The surface covered by the binder was built mostly from loops and a short helical stretch, with exposed hydrophobic side chains set among acidic ones. It belonged to an FeS cluster biogenesis domain-containing protein from Enterococcus, and the binder was a helical miniprotein of 91 residues. All structures and effects described here were computed, and none was confirmed by experiment.

Target sequence: MELVISEEAKDYIEKKVPSYQKVVLDFEDGDSPFKINASSCGLDVGFRLVLLQDADESKLDFSNYQSTVNTSMGEVYLKESSKLYLDDNTRLVFDPKYMRLQLKGDNSGTIANSVEIYEA

Starting binder: SSAPERLFRRMRRVYDEFKEKSQEWEGGKISDKEIRKEMKEARRRLRKVRKEYRKLRKTAKSERNEDYLHLVRFLADKLERFLDELEAELN

Predicted starting complex, target first:
């Protein structure tokens, strides 16, 4: 599969988190190692962008995040099972109307209306 | 395509179709009566998906098929919780 991060999305992310070592596209399906606030309302699915700092990566269990895809932000780590929810051609884009990131697929349309950014 | 993959595609369709209708309701484009009808239909489709899920979980042998069934259960549980919350809100 391919993941494209748009220039606008990259700019938005890096304005909020100027420095990071690893990028994770987290999928909250009950097995995520990241504590995500259950504030996602409605039926939007739980995709998150987690930016990992260089400090103490050993505190996080990445055993389910073995897949990588190359993007304009470097390698993005993702769970093998989440690939089944994504399209072969998936995009992370910026929606200026609501000032938020969205995941979109060529076949699925909007996969996630809001992808929140977390620093870990 | 495998039976778990086909069930996942069906569950996703049920999920996404109701998601669109719930957004139309939030935007005032459909009435409380209309969303109640859509909720009943969504529950009916969900019951069919869960019935098939229970059959397939006994025979899934590959990691890929187990992942499809995990996603089916995840979406089904999330949709059901939302339907319960919406029903409470409408009462």
């Amino acid at each position: 599969m391919e993941l494209v991060i748009s220039e606008e999305a990259k700019d938005y992310i890096e304005k909020k988190v100027p420095s990071y070592q690893k990028v994770v596209l987290d999928f909250e399906d009950g097995d995520s190692p990241f504590k995500i606030n259950a504030s996602s309302c409605g039926l939007d699915v739980g995709f998150r962008l987690v930016l990992l700092q260089d400090a103490d990566e050993s505190k996080l269990d990445f055993s389910n995040y073995q897949s990588t895809v190359n993007t304009s932000m470097g390698e993005v780590y993702l769970k093998e099972s989440s690939k089944l929810y994504l399209d072969d051609n998936t995009r992370l884009v910026f929606d200026p109307k609501y000032m938020r990131l969205q995941l979109k697929g060529d076949n699925s349309g909007t996969i996630a209306n809001s992808v929140e950014i977390y620093e870990a | 395509s495998s039976a778990p993959e086909r069930l996942f595609r069906r569950m996703r369709r049920v999920y996404d179709e109701f998601k669109e209708k719930s957004q139309e309701w939030e935007g005032g484009k459909i009435s409380d009566k209309e969303i109640r009808k859509e909720m009943k239909e969504a529950r009916r489709r969900l019951r069919k998906v869960r019935k098939e899920y229970r059959k397939l979980r006994k025979t899934a042998k590959s990691e890929r098929n187990e992942d499809y069934l995990h996603l089916v259960r995840f979406l089904a549980d999330k949709l059901e919780r939302f339907l319960d919350e919406l029903e409470a809100e409408l009462n």

The binder began with its first and third helices against the target. Its Phe8, Tyr68, Leu71 and Leu75 gathered around target Leu84 and Tyr85, while its Tyr15, Lys19 and Phe82 met target Leu43. This was the initial working design, the best so far, on which mutations were made and judged.

For the variant changing phenylalanine 8 to isoleucine, lysine 19 to asparagine and phenylalanine 82 to aspartate, predicted affinity fell sharply. No reliable binding arrangement emerged. The original side chains had covered target Leu84, Tyr85 and Leu43 and paired with Asp44, so lost hydrophobic cover and lost charge pairing were both plausible causes.

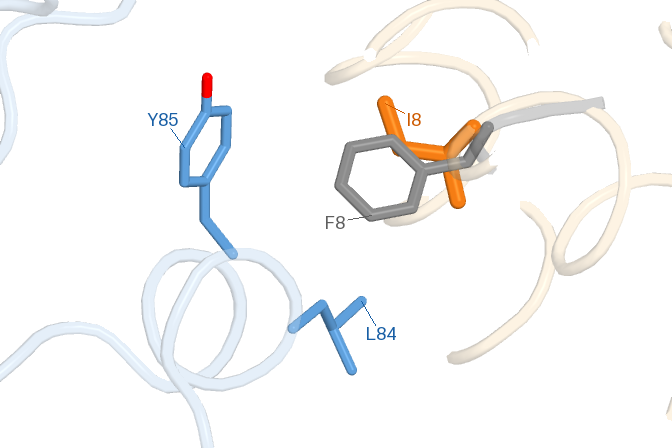
Phenylalanine 8 to isoleucine is overlaid on the earlier pose, with the old side chain gray, the new one orange and target Leu84 and Tyr85 blue. Here and below, any dashes link polar atoms that lie close in one sampled model; the description keeps to bonds found in a majority of the models.

With tyrosine 15 to phenylalanine and lysine 19 to arginine, both in the first helix, the binder was expected to bind much more tightly. Phe15 gave up a hydrogen bond to the target's Leu43 backbone but packed across Leu43, Asp44 and Val45. Arg19 kept the salt bridge to target Asp44 and added hydrogen bonds to the backbone of Thr110 and Ile111, as its branched guanidinium group, rich in donors, allows. The pair entered the working design.

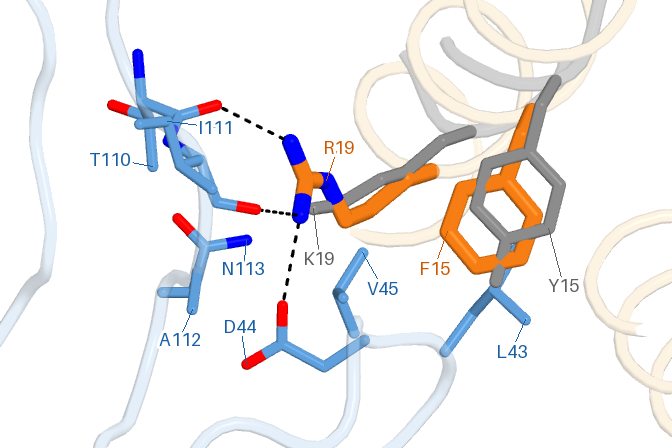
Tyrosine 15 to phenylalanine and lysine 19 to arginine, with target Leu43, Asp44, Val45, Thr110 and Ile111.

Our calculations indicated that tyrosine 68 to phenylalanine with phenylalanine 74 to histidine disfavored complex formation. Phe68 still lay against target Leu84, and His74 gained a hydrogen bond to the target's Val45 backbone. Binder Arg19, however, lost its links to target Asp44 and Ile111, which may have outweighed that gain.

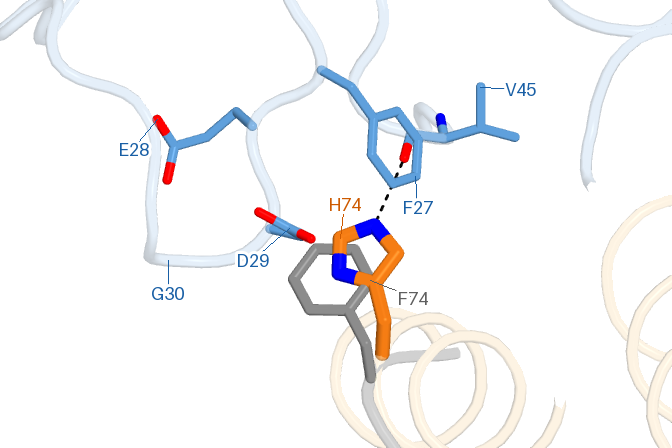
Phenylalanine 74 to histidine, with target Phe27, Glu28, Asp29 and Val45.

Changing arginine 12 to lysine, phenylalanine 18 to leucine and phenylalanine 74 to methionine lowered predicted affinity greatly. Arg12 had hydrogen-bonded to target Tyr85 and Ser108, Phe18 had grazed Leu43, and Phe74 had covered Glu28 and Asp29. Without a dependable pose, the cause remained open.

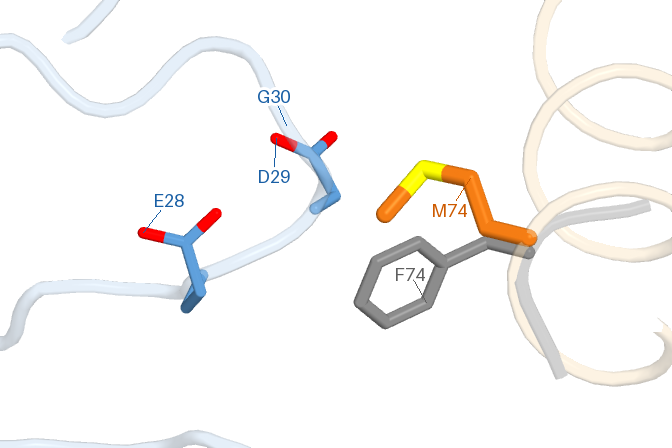
Phenylalanine 74 to methionine, overlaid on the earlier pose beside target Glu28 and Asp29.

With phenylalanine 8 to asparagine, tyrosine 68 to histidine and leucine 71 to phenylalanine, much weaker binding was expected. Again the binder could not be placed with confidence. All three original residues had touched target Leu84, and two polar replacements and a bulkier ring probably suited that hydrophobic side chain poorly.

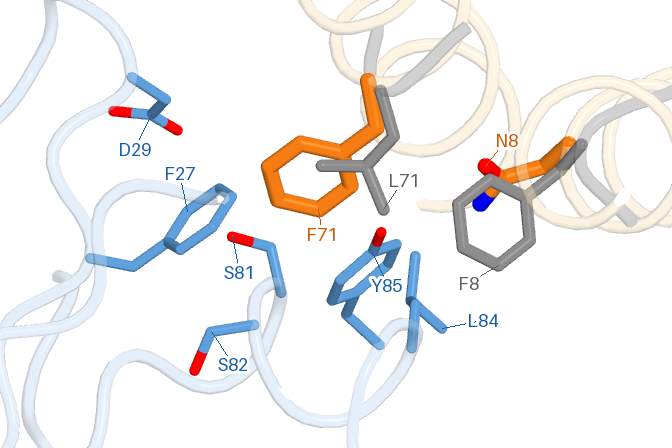
Phenylalanine 8 to asparagine and leucine 71 to phenylalanine, with target Phe27, Leu84 and Tyr85.

The calculations strongly disfavored arginine 19 to alanine combined with glutamate 26 to lysine and lysine 78 to glutamate. Ala19 retained only packing on target Leu43. Glu78 lost a hydrogen bond to the target's Asp44 backbone and put negative charge near that acidic residue. A new bond from Lys26 to the target's Cys41 backbone apparently could not compensate.

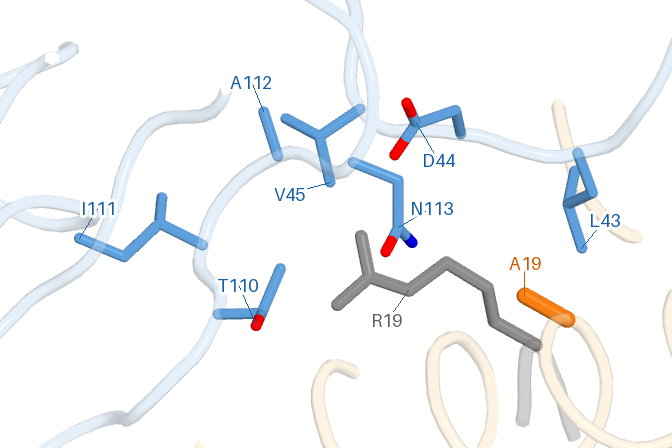
Arginine 19 to alanine, with target Leu43, Asp44, Thr110 and Ile111.

For arginine 19 to lysine with glutamate 63 to lysine, predicted affinity fell. Binder position 63 made no lasting contact in either form. Lys19 preserved the salt bridge to target Asp44 but lost the backbone bonds to Thr110 and Ile111, suggesting that arginine supplied more than charge.

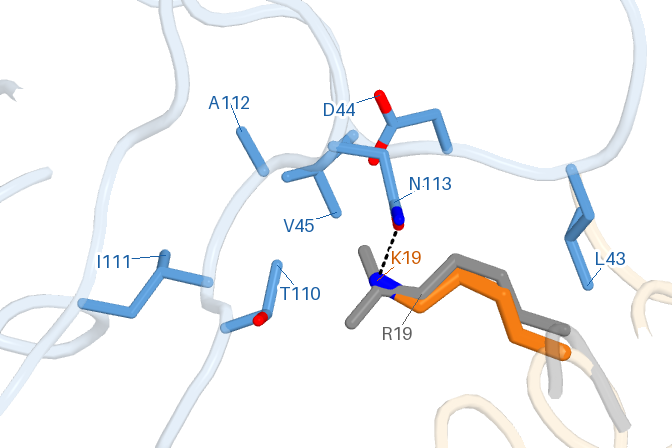
Arginine 19 to lysine, with target Asp44, Thr110 and Ile111.

With phenylalanine 8 to tyrosine, leucine 71 to methionine and lysine 78 to glutamine, the binder was expected to bind far less tightly. Tyr8 hydrogen-bonded to the target's Leu84 backbone but left Tyr85, Met71 traded target Leu84 for Tyr85, and Gln78 lost the bond to the target's Asp44 backbone. The new hydrogen bond seemed a poor exchange for the original fit.

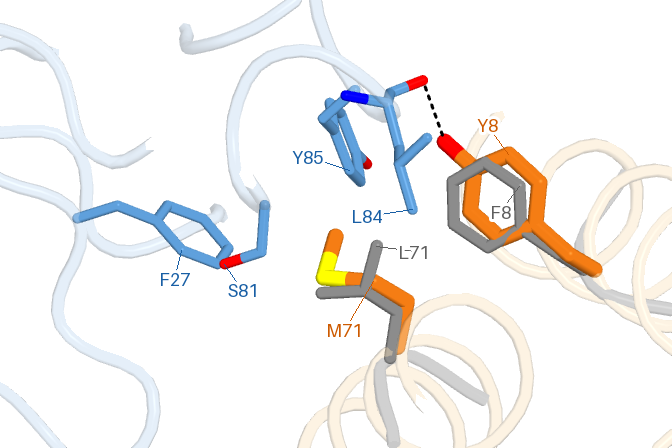
Phenylalanine 8 to tyrosine and leucine 71 to methionine, with target Phe27, Leu84 and Tyr85.

Our calculations indicated that arginine 12 to leucine, arginine 19 to histidine and phenylalanine 74 to lysine strongly disfavored the complex. No trustworthy pose was found. Removing both arginines probably cost the first helix its polar attachments, including those to target Ser108 and Asp44.

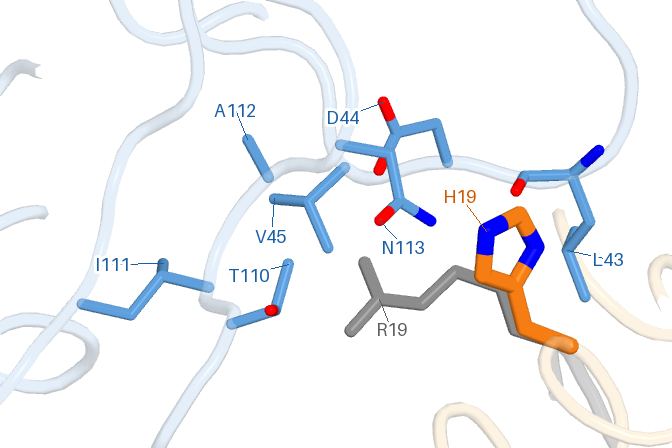
Arginine 19 to histidine, overlaid on the earlier pose beside target Asp44, Thr110 and Ile111.

For aspartate 16 to glutamate, phenylalanine 74 to histidine and leucine 75 to histidine, predicted affinity dropped steeply. His75 still met target Tyr85, but Glu16 and His74 only brushed the surface. The binder shifted, and its Arg9 took over the bonds that its Arg12 had made to target Tyr85 and Ser108. Making the third helix more polar may have unsettled it.

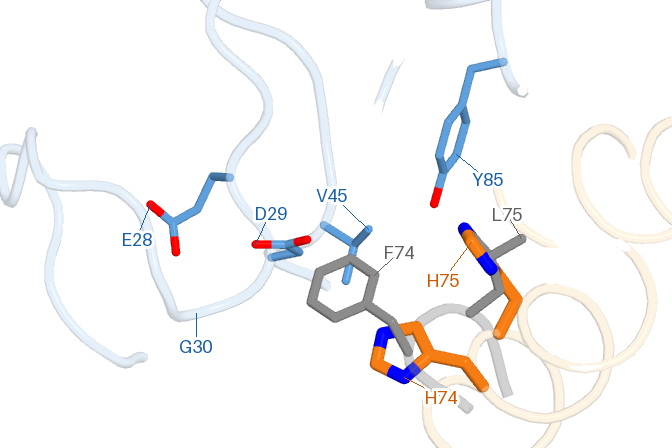
Phenylalanine 74 to histidine and leucine 75 to histidine, with target Asp29, Val45 and Tyr85.

With arginine 12 to lysine, aspartate 67 to leucine and phenylalanine 74 to methionine, tighter binding was expected, and this became the working design. Lys12 lost the bond to the target's Tyr85 backbone but kept the one to Ser108. Leu67 packed on target Leu84, where aspartate had met Ser81, and Met74 lay on target Phe27 and Asp29. Lys12 and Met74 had earlier fared badly alongside Leu18, so the difference pointed to adding Leu67, keeping Phe18, or both.

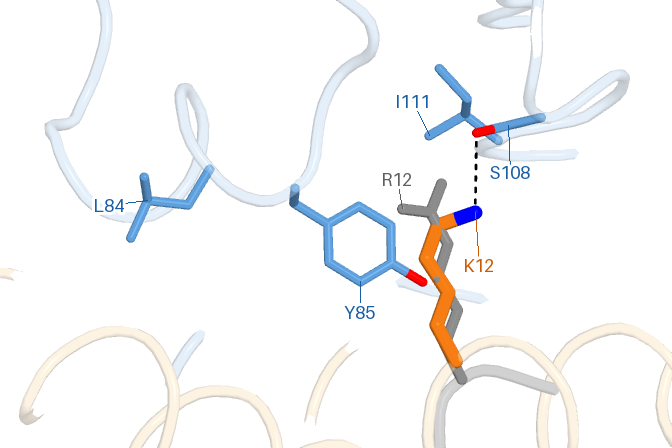
Arginine 12 to lysine, with target Tyr85 and Ser108.

The calculations indicated that glutamate 63 to lysine, arginine 64 to tyrosine and alanine 76 to leucine favored complex formation, and all three were carried forward. Arg64 had only skimmed target Leu84, whereas Tyr64 packed on it and hydrogen-bonded to Glu80, a pairing suited to a ring with a hydroxyl. Lys63 grazed target Glu80 and Leu76 made no lasting contact, leaving Tyr64 a likely but unproven source of the gain.

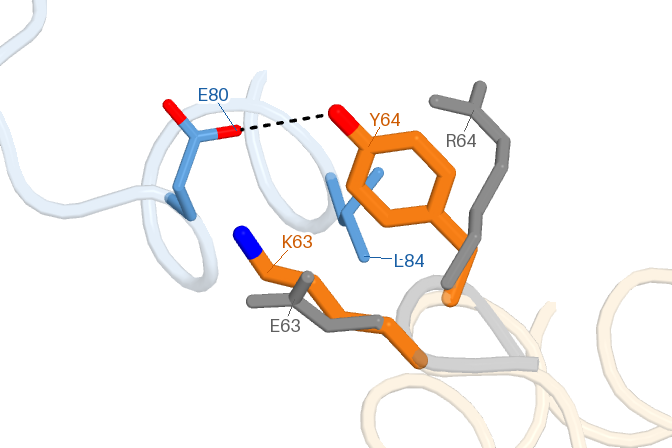
Arginine 64 to tyrosine and glutamate 63 to lysine, with target Glu80 and Leu84.

For aspartate 16 to arginine, arginine 19 to lysine and leucine 71 to methionine, predicted affinity fell sharply. The complex had no convincing pose. Lys19 had already proved unable to match arginine's backbone bonds in the model, but disturbing Leu71 on target Phe27, or reversing the charge at binder position 16, could also have contributed.

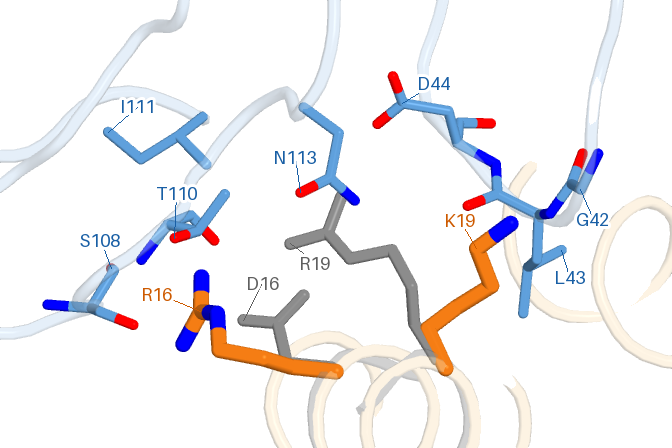
Aspartate 16 to arginine and arginine 19 to lysine, overlaid on the earlier pose beside target Asp44, Ser108, Thr110 and Ile111.

With aspartate 16 to glutamate, arginine 19 to proline and tyrosine 68 to phenylalanine, much weaker binding was expected. Glu16 remained peripheral and Phe68 stayed on target Leu84. Pro19, a residue that tends to distort helices, lost all of arginine's polar contacts, and binder Gln23 and Tyr64 lost their bonds to target Asn113 and Glu80.

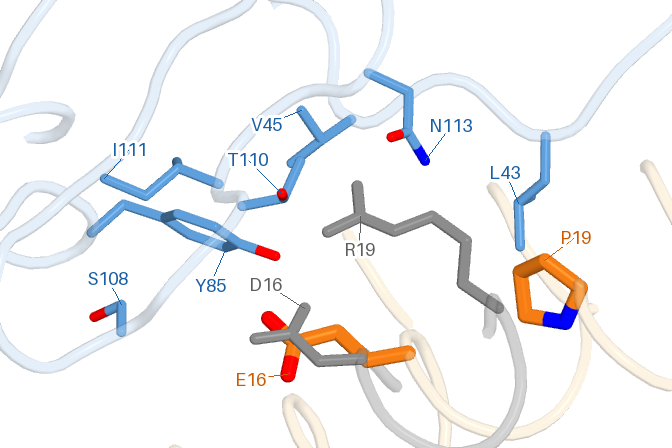
Aspartate 16 to glutamate and arginine 19 to proline, with target Leu43, Tyr85, Thr110 and Ile111.

Our calculations indicated that phenylalanine 8 to leucine with leucine 67 to proline strongly disfavored binding. Both positions went from packing on target Leu84 to merely brushing it, and binder Tyr64 lost its bond to target Glu80. Proline may also have strained the third helix.

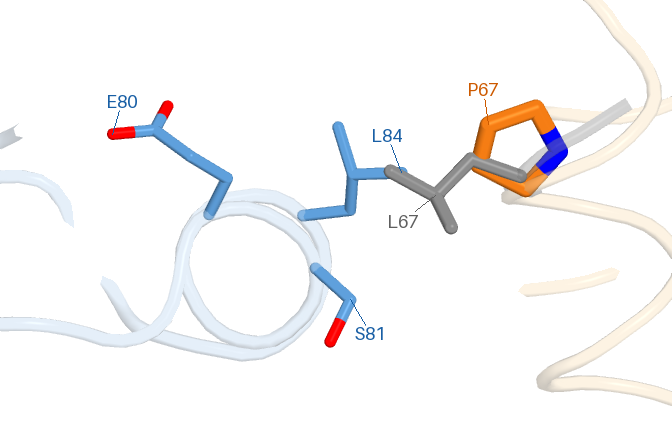
Leucine 67 to proline, with target Glu80, Ser81 and Leu84.

For aspartate 16 to leucine, leucine 67 to alanine and histidine 70 to tyrosine, predicted affinity was far lower. Leu16 gained packing on target Ser108, and Tyr70 preserved histidine's contacts with target Asp29. Ala67, however, scarcely reached target Leu84, and binder Tyr64 again released target Glu80. These losses apparently outweighed a new salt bridge from binder Lys12 to target Asp87.

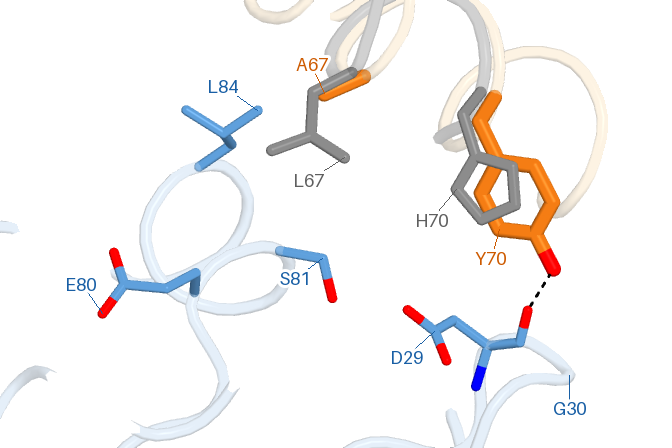
Leucine 67 to alanine and histidine 70 to tyrosine, with target Asp29, Glu80 and Leu84.

With leucine 67 to methionine and leucine 75 to methionine, the binder was expected to bind much less tightly. It adopted a different pose, with Met67 moving from target Leu84 to Phe27, Phe47 and Tyr85, and Met75 from target Tyr85 to Leu43 and Val45. Since hydrophobicity was preserved, leucine's branched shape may have mattered.

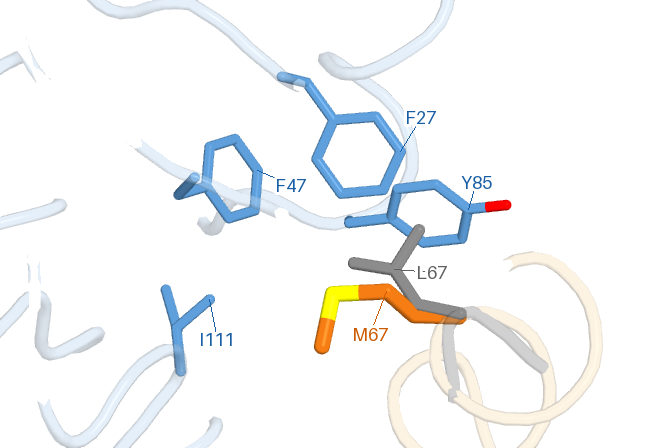
Leucine 67 to methionine, with the old binder overlaid on the new pose beside target Phe27, Phe47 and Tyr85.

The best design overall was therefore the one that introduced Lys63, Tyr64 and Leu76, while retaining Lys12, Phe15, Arg19, Leu67 and Met74. It was predicted to bind far better than the starting binder, with a confidently modelled interface.

Final binder: SSAPERLFRRMKRVFDEFREKSQEWEGGKISDKEIRKEMKEARRRLRKVRKEYRKLRKTAKSKYNELYLHLVRMLLDKLERFLDELEAELN

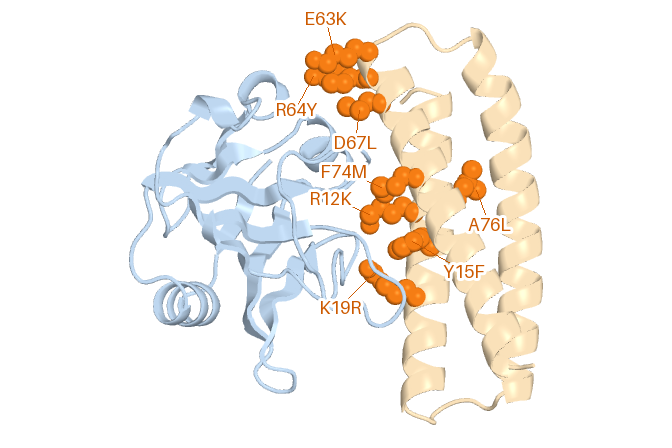
The final complex, with the target pale blue, the binder pale orange and side chains that differ from the start as orange spheres.

The predictions favored hydrophobic cover for three parts of this target. Its Leu84 and Tyr85 were best served by binder Phe8, Tyr64, Leu67, Tyr68 and Leu75, its Phe27 by binder Leu71 and Met74, and its Leu43 by binder Phe15 and Phe82. Among polar contacts, they favored arginine at binder position 19, reaching both target Asp44 and the backbone of Thr110 and Ile111. Further hydrogen bonds joined binder Lys12, Gln23, Tyr64 and His70 to target Ser108, Asn113, Glu80 and Asp29, respectively.

Because mutations came in groups, single preferences remained inferences. With that limit, the predictions argued against replacing binder Phe8, Arg19, Leu67, Leu71 or Leu75, even conservatively, against proline in the contacting helices, and against trading hydrophobic packing for an isolated hydrogen bond.